# Shaping a nanobody for a charged protein surface

A surface rich in charged and polar side chains is a difficult thing to bind. Its groups are already well served by water, and a binder must replace each lost water contact with something at least as good. The target here, a polymer-forming cytoskeletal protein from a Rhodobacterales bacterium, poses this problem with a set of strands that mix aspartate and glutamate with lysine, arginine and a few hydrophobic residues.

The target sequence, which may be a single domain of the protein: MSNSVISSDVKIEGNITGKGSIRIEGNVRGNLDFDDVFIVAGGSVTGDINAKSFTNEGNFEGNVSADEAELKVGSCSRINLKTQTLMIESSAIVVGEVKCGVPTRGPKQTSLGSTNVKQQSLNI

The starting nanobody (VHH): EVQLVESGGGLVQTGDSLRLSCAASGSTSDILYMAWFRQAPGKQRELVARVFKSGSINYADFAKVRFTISRDTAKQTVYLQMSSLRPEDTAVYYCAVLKEGLHYWGQGTQVTVSS

Predicted complex (target, then binder):
């Protein structure tokens, strides 16, 4: 299992596929398919993400399918998100649609975990 | 930085049980999950089980029935209870955490299951 890093001065246009984790410090326009995707504060991704875990501390726009999602303090997500579980930290900006507790990679479904947040802070 | 120390490995017989532990120390805030991986000789390292901060658990197919992962949050410790061990479970077992998009690994503990 490897760690991949897109450094802060890097711009990528295209699709990136791998196993393991990817840490985005720079700019990516395109689709990501990794086990774990982490966008650092200052990093930016536009496109579709397919992952097991997705964490945003920076800027994201697009669609995400992940089993676990965290939208961290200071992040901005313009997002259509499908996930099993979701944490949204205080002051995270979330715009779009969020479906929680739904199947993301197979026929697994839960009836719990939906969160709608617009201009709102949540503590957990 | 996170430091991981595994313990509990050893030589056992087919059908035995074994409990692995891994203690995390250092900068342990914002750990997304703790996990066990294993690597048999000549094979790639593979996930055994992981437990997320949310409490969600994933098991590899081979582990679903015989292995149980658990976490003691107060001690920042993850355990792997292995039951009904088979020779094919022989491997080095590694503790891992995912923190801020990066995996941190322990040194590994050898588990050997004899016939």

All structures and binding outcomes here are computer predictions, not measurements. Residues are numbered sequentially along each chain, not by an antibody scheme. Each variant is built on, and compared with, the best design so far, called the working design.

## D30N/Y33H

What happens when two CDR1 residues change together? The binder's Asp30 forms a salt bridge with target Lys72, while its Tyr33 lies against target Asp36 and hydrogen bonds to it.

The result is a large predicted loss, with no reliable placement of the nanobody. Asparagine lacks the charge for a salt bridge and histidine has less reach than tyrosine, so either could be responsible.

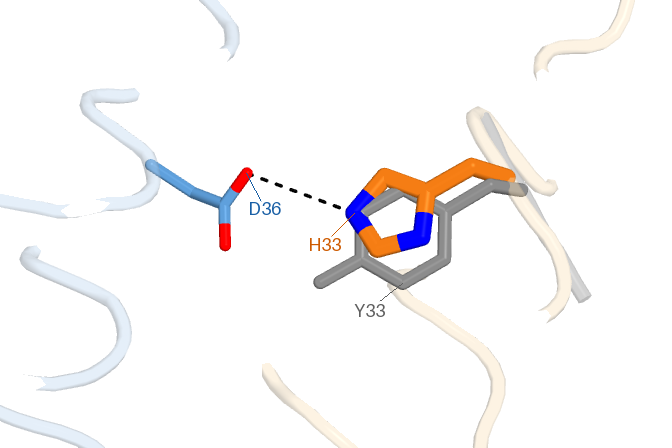
Y33H is shown near target Asp36, with the old side chain in gray, the new one in orange and target residues in blue. The close-ups each come from a single predicted structure, whose polar contacts are dashed; the description keeps to bonds found in a majority of the models.

## H103V

How does valine compare with histidine in CDR3? The binder's His103 rests on target Met1 and hydrogen bonds to target Asn3 through both backbone and side chain.

This variant is predicted to bind far more weakly, and its position on the target is uncertain. Valine has neither a flat ring nor a polar group, and the site probably needs at least one of them.

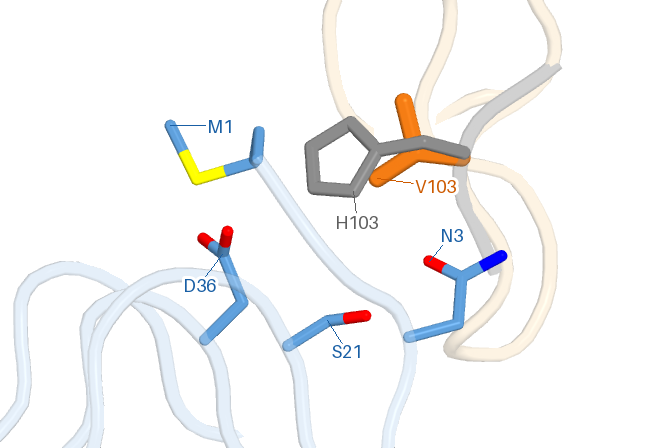
H103V is laid onto the earlier pose, beside target Met1, Asn3, Ser21 and Asp36.

## F52L

Is leucine equivalent to phenylalanine in CDR2? The binder's Phe52 sits against target Glu68.

A large predicted loss follows, and no convincing complex emerges. Both residues are hydrophobic, so the ring's size and flat shape may be what counts.

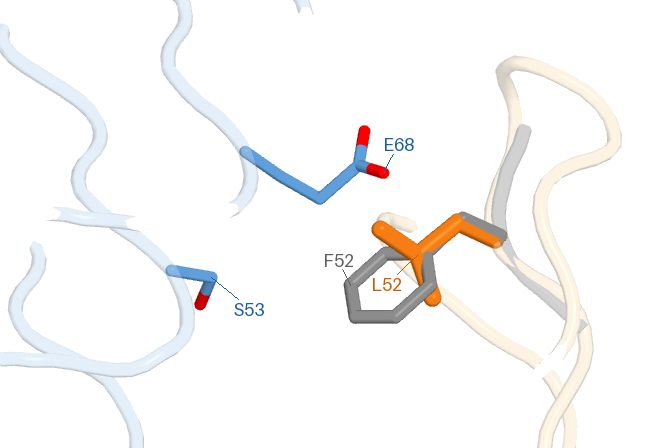
F52L is overlaid on the earlier pose, with target Ser53 and Glu68.

## Y33H/L98I

What if both residues flanking target Asp36 change? The binder's Tyr33 hydrogen bonds to it, and Leu98 in CDR3 leans on it.

The pair is predicted to bind much more weakly, with no dependable pose. Y33H now appears in two large losses, which makes it a suspect, but isoleucine's branching close to the backbone could also disturb CDR3.

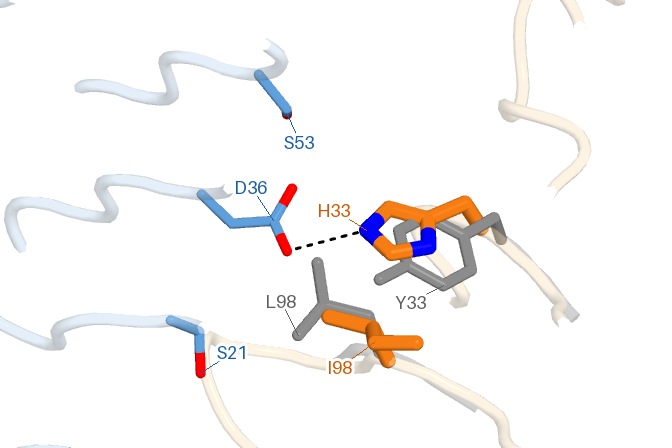
Y33H/L98I is shown with target Ser21, Asp36 and Ser53.

## Y33E

What does an acid do in place of the binder's Tyr33, which covers target Asp36 and hydrogen bonds to it?

It brings a large predicted loss and leaves the docking unresolved. Glutamate removes the ring and would set one negative charge beside another, both plausible penalties.

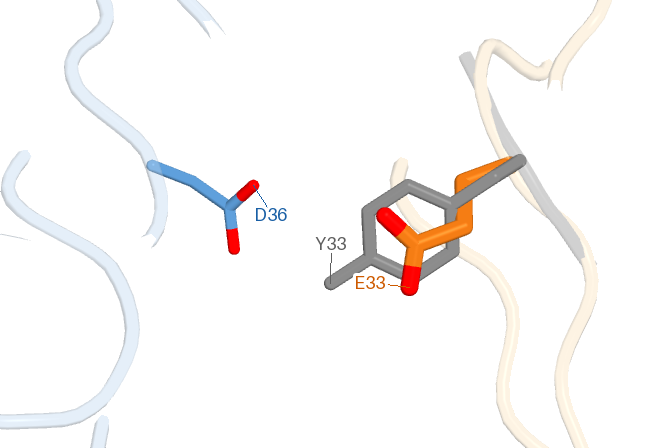
Y33E is placed on the earlier pose next to target Asp36.

## D30W

How does a big aromatic residue fare at binder position 30, where aspartate pairs with target Lys72?

The variant is predicted to bind far more weakly and finds no trustworthy pose. Like asparagine earlier, tryptophan is uncharged, which suggests that the salt bridge matters, though bulk may add to the cost.

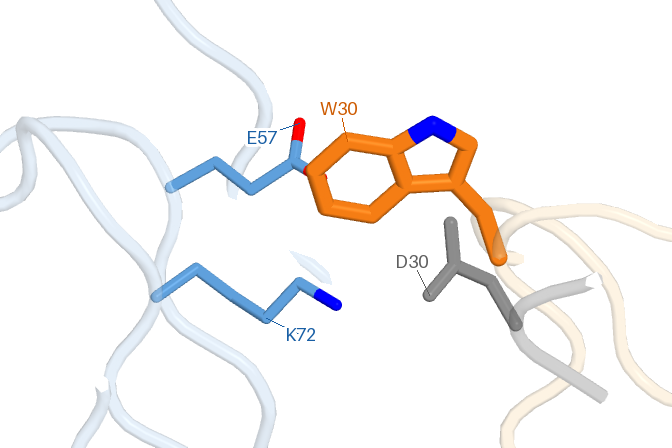
D30W is shown with target Glu57 and Lys72.

## F52P

What is the effect of proline at binder position 52, where phenylalanine contacts target Glu68?

The predicted loss is large, and the nanobody cannot be placed with confidence. As with leucine, the aromatic face is gone, and proline may also distort the CDR2 backbone.

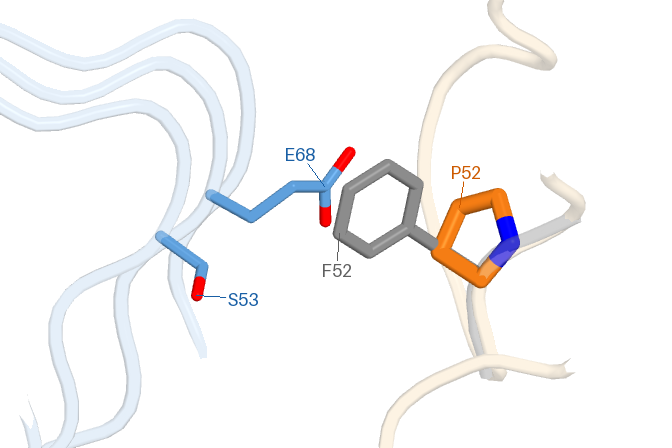
F52P is superimposed on the earlier pose, near target Ser53 and Glu68.

## L98N

How does a polar residue of similar size compare with the binder's Leu98, which lies against target Asp36?

Asparagine is predicted to bind much more weakly here, with no well-defined complex. Even beside a charged target residue, this position seems to need nonpolar surface.

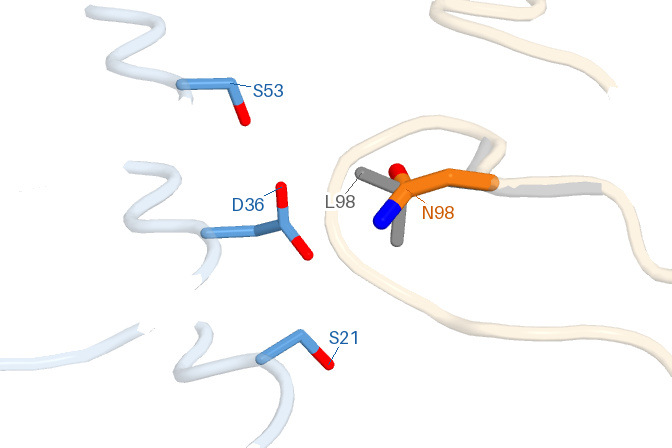
L98N is shown with target Ser21, Asp36 and Ser53.

## L98Y/E100R

What comes of adding a ring and reversing a charge in CDR3? The binder's Leu98 touches target Asp36. Its Glu100 rests on target Phe38 and makes a backbone hydrogen bond to target Arg23.

Together they give a large predicted gain, and this variant becomes the working design. Tyr98 covers target Ser21 as well as Asp36. Arg100 keeps the old contacts and adds a salt bridge to target Glu57, despite lying near the positive Arg23.

The nanobody shifts, and its Arg50 pairs with target Asp36, while Gly101, Leu102 and His103 give up some contacts with target Ser21 and Asn3. Broader packing and new charge pairs probably outweigh those losses, but neither substitution can be credited alone.

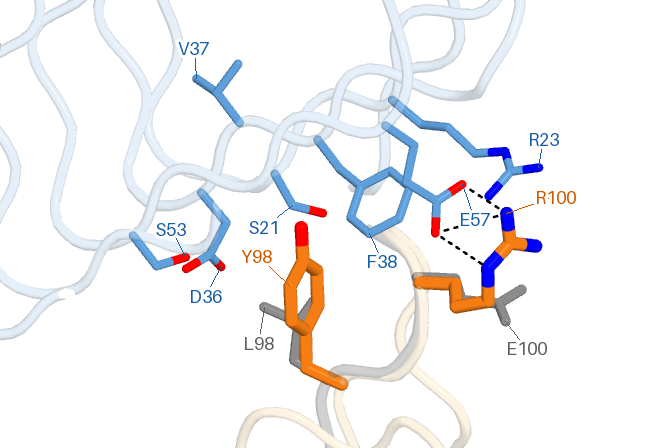
L98Y/E100R is shown among target Ser21, Arg23, Asp36, Phe38 and Glu57.

## H103Y

How does tyrosine behave at binder position 103? In the working design, histidine there retains only a hydrogen bond to target Asn3.

The variant is predicted to bind more tightly, and H103Y is carried forward. Tyr103 nestles against target Met1, Ser2, Asn3, Gly20 and Ser21. It hydrogen bonds to target Asp36 and the Ser21 backbone, and its own backbone bonds to Asn3.

In the adjusted pose, binder Gly101 and Leu102 recover their contacts and Tyr98 hydrogen bonds to target Ser21, although the Arg50 salt bridge is lost. A longer ring with a polar tip seems to fill a space that histidine only partly occupies and valine could not span.

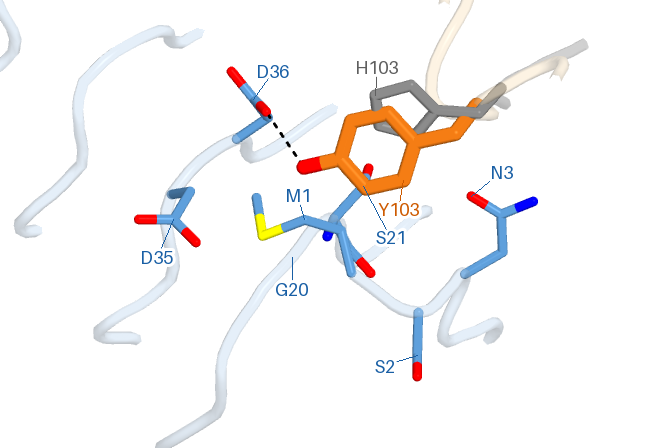
H103Y is shown with target Met1, Ser2, Asn3, Gly20, Ser21 and Asp36.

## S56Y/R100I

What follows when two polar contacts are exchanged for more hydrophobic ones? The binder's Ser56 in CDR2 hydrogen bonds to target Glu68, and Arg100 pairs with target Glu57 while contacting Phe38 and Arg23.

The outcome is a large predicted loss. Tyr56 moves onto target Thr85 without the Glu68 bond, and Ile100 keeps the Phe38 contact and backbone bond but cannot pair with Glu57. The nanobody also shifts, breaking the links from its Asp30 to target Lys72 and from its Ser54 to Glu68. A restored Arg50 salt bridge and a contact between binder Phe52 and target Ser53 apparently cannot compensate.

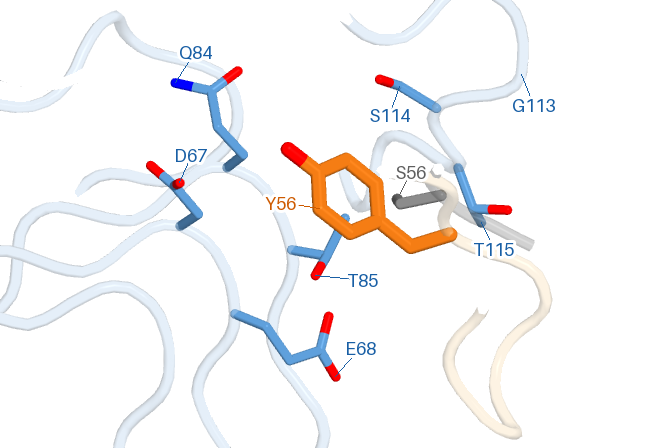
S56Y is shown with nearby target residues, including Asp67, Glu68, Gln84 and Thr85.

## Y33W

What does a larger ring do at binder position 33, where tyrosine covers target Asp36 and hydrogen bonds to it?

It yields a predicted gain, and Trp33 joins the working design. Tryptophan preserves both interactions with Asp36 and also reaches target Met1. As the pose adjusts, binder Tyr103 gains a hydrogen bond to the target Gly20 backbone, while Tyr98 loses its bond to Ser21. The position seems to favor a large ring that donates a hydrogen bond, which would also explain the results with histidine and glutamate.

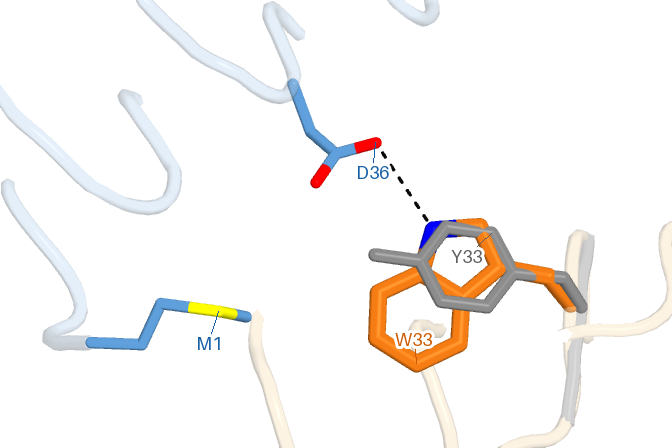
Y33W is shown beside target Met1 and Asp36, with the old binder laid onto the new pose.

## N58Q/Y103F

What results from lengthening one side chain and trimming a hydroxyl from another? The binder's Asn58 in CDR2 has no consistent target contact. Tyr103 lies against the target's N-terminus and hydrogen bonds to Asp36 and the backbones of Gly20 and Ser21.

This variant is predicted to bind far more weakly. Gln58 only grazes target Asp67, and binder Trp105 comes to rest on target Met1. Phe103 keeps most of the packing and its backbone bond to Asn3, but loses the bonds to Gly20, Ser21 and Asp36. The missing hydroxyl is the likelier cause, although it is not tested alone.

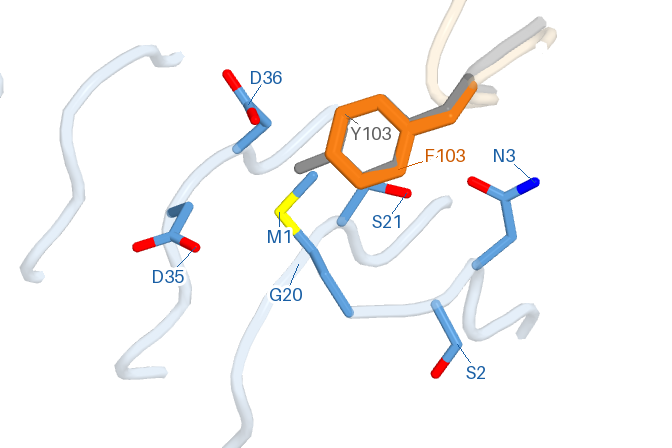
Y103F is shown with target Met1, Ser2, Asn3, Gly20, Ser21 and Asp36.

## I57F/R100Q

How does an aromatic residue in CDR2 combine with a neutral one in CDR3? The binder's Ile57 makes no lasting contact, while Arg100 touches target Phe38 and Arg23 and pairs with Glu57.

The combination produces a large predicted loss and a shifted pose. Phe57 meets target Gln109. Gln100 holds on to Phe38 and the backbone bond to Arg23, but the salt bridge disappears. Isoleucine showed the same pattern, which points to the value of arginine's charge, though both variants carry a second substitution.

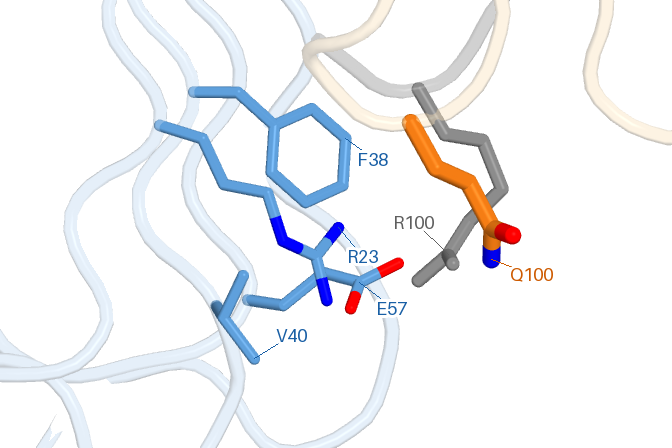
R100Q is shown with target Arg23, Phe38, Val40 and Glu57.

## Y98R

What does a positive charge do at binder position 98, where tyrosine lies across target Ser21 and Asp36?

Arginine is predicted to bind much more weakly, and no credible pose is found. An acid nearby does not guarantee a salt bridge, and a charged side chain may be too costly to bury here.

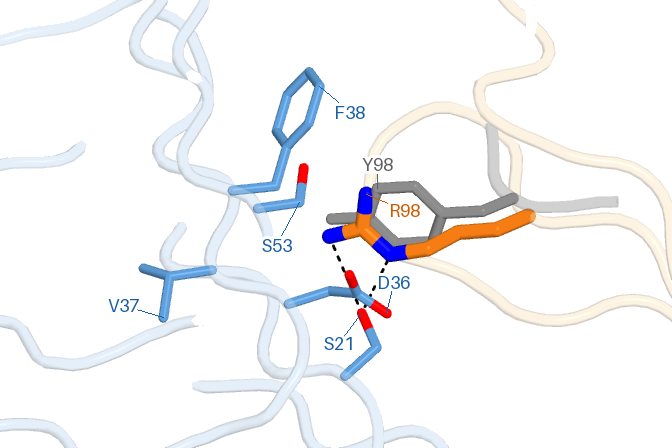
Y98R is shown near target Ser21, Asp36, Val37, Phe38 and Ser53.

## Y98T

How does a small hydroxyl-bearing residue compare with the binder's Tyr98 against target Ser21 and Asp36?

There is a predicted loss, milder than with arginine. Thr98 makes no sustained contact with the target. The nanobody moves, its Leu32 leaves target Glu70, and its Tyr103 loses touch with target Ser2 and the hydrogen bond to Gly20. Bulk at position 98 probably helps to seat the surrounding residues.

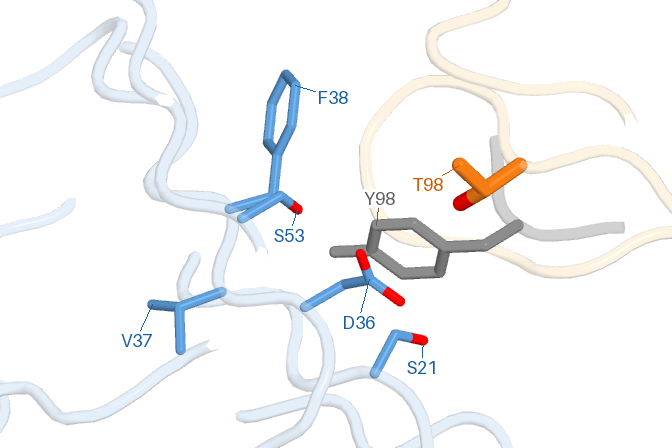
Y98T is shown near target Ser21, Asp36, Val37, Phe38 and Ser53.

## R50F

What happens when phenylalanine replaces the binder's Arg50, a CDR2 residue that now just brushes target Lys52?

The predicted loss is large, and the binding mode becomes uncertain. So slight a contact does not explain this. Arg50 pairs with target Asp36 in some other poses, so its charge may contribute, or it may support neighboring binder residues.

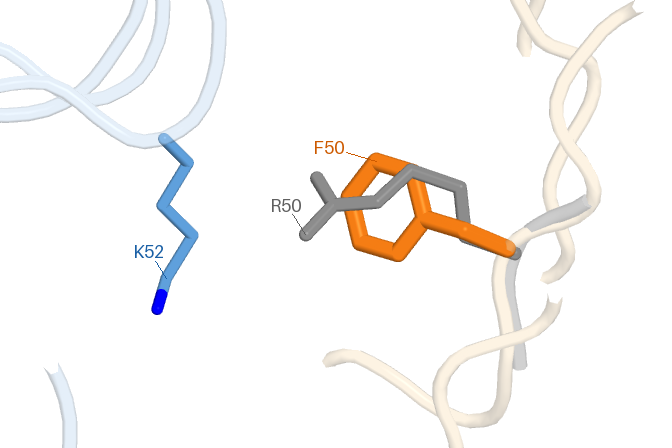
R50F is laid onto the earlier pose beside target Lys52.

## L32W/F52I

What is the effect of adding a ring in CDR1 while removing one in CDR2? The binder's Leu32 contacts target Glu70, and Phe52 contacts target Glu68.

The variant is predicted to bind far more weakly. Trp32 spreads over target Ser53, Glu68, Glu70 and Met87, and Ile52 still touches Glu68, but the shifted pose separates binder Trp33 from target Asp36. Trp32 may crowd the interface, or the loss of Phe52 may be enough, as leucine and proline suggest.

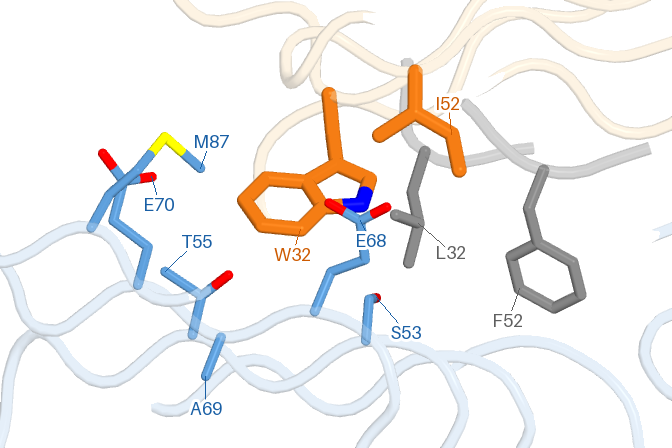
L32W/F52I is shown with target Ser53, Thr55, Glu68, Glu70 and Met87.

## The resulting design

The best design carries Y33W/L98Y/E100R/H103Y. It has a confidently modelled interface and is predicted to bind far more tightly than the starting nanobody.

Its sequence: EVQLVESGGGLVQTGDSLRLSCAASGSTSDILWMAWFRQAPGKQRELVARVFKSGSINYADFAKVRFTISRDTAKQTVYLQMSSLRPEDTAVYYCAVYKRGLYYWGQGTQVTVSS

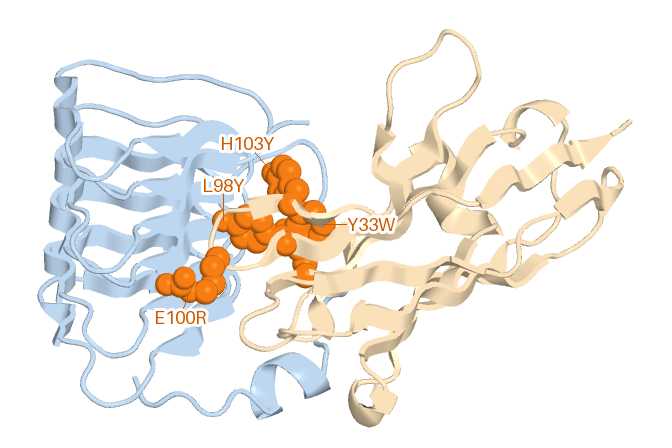
The final complex is shown with the target in pale blue, the binder in pale orange and the side chains that differ from the start as orange spheres.

## What this target wants from a binder

The predictions favor large aromatic side chains around target Asp36, Ser21 and the N-terminus. Binder Trp33 and Tyr103 both pack there and hydrogen bond to Asp36, while Tyr98 supplies bulk. Binder Gly101 and Leu102 add a backbone bond to Ser21 and packing against Asn3 and Arg23.

Around this center, the predictions favor matched charges: binder Asp30 with target Lys72 and, on evidence from paired substitutions, binder Arg100 with target Glu57. Binder Lys53 also pairs with target Glu70, but is never varied. At target Glu68, the favored arrangement is the ring of binder Phe52 with hydrogen bonds from Ser54 and Ser56. Arg50 is worth keeping despite its minimal contact.

The predictions disfavor small or charged residues at binder positions 33 and 98, nonaromatic residues at 52, and side chains at 103 that cannot hydrogen bond. They also argue against giving up the charges at 30, 50 or 100. Added hydrophobic surface appears to help only when the existing polar network largely survives it.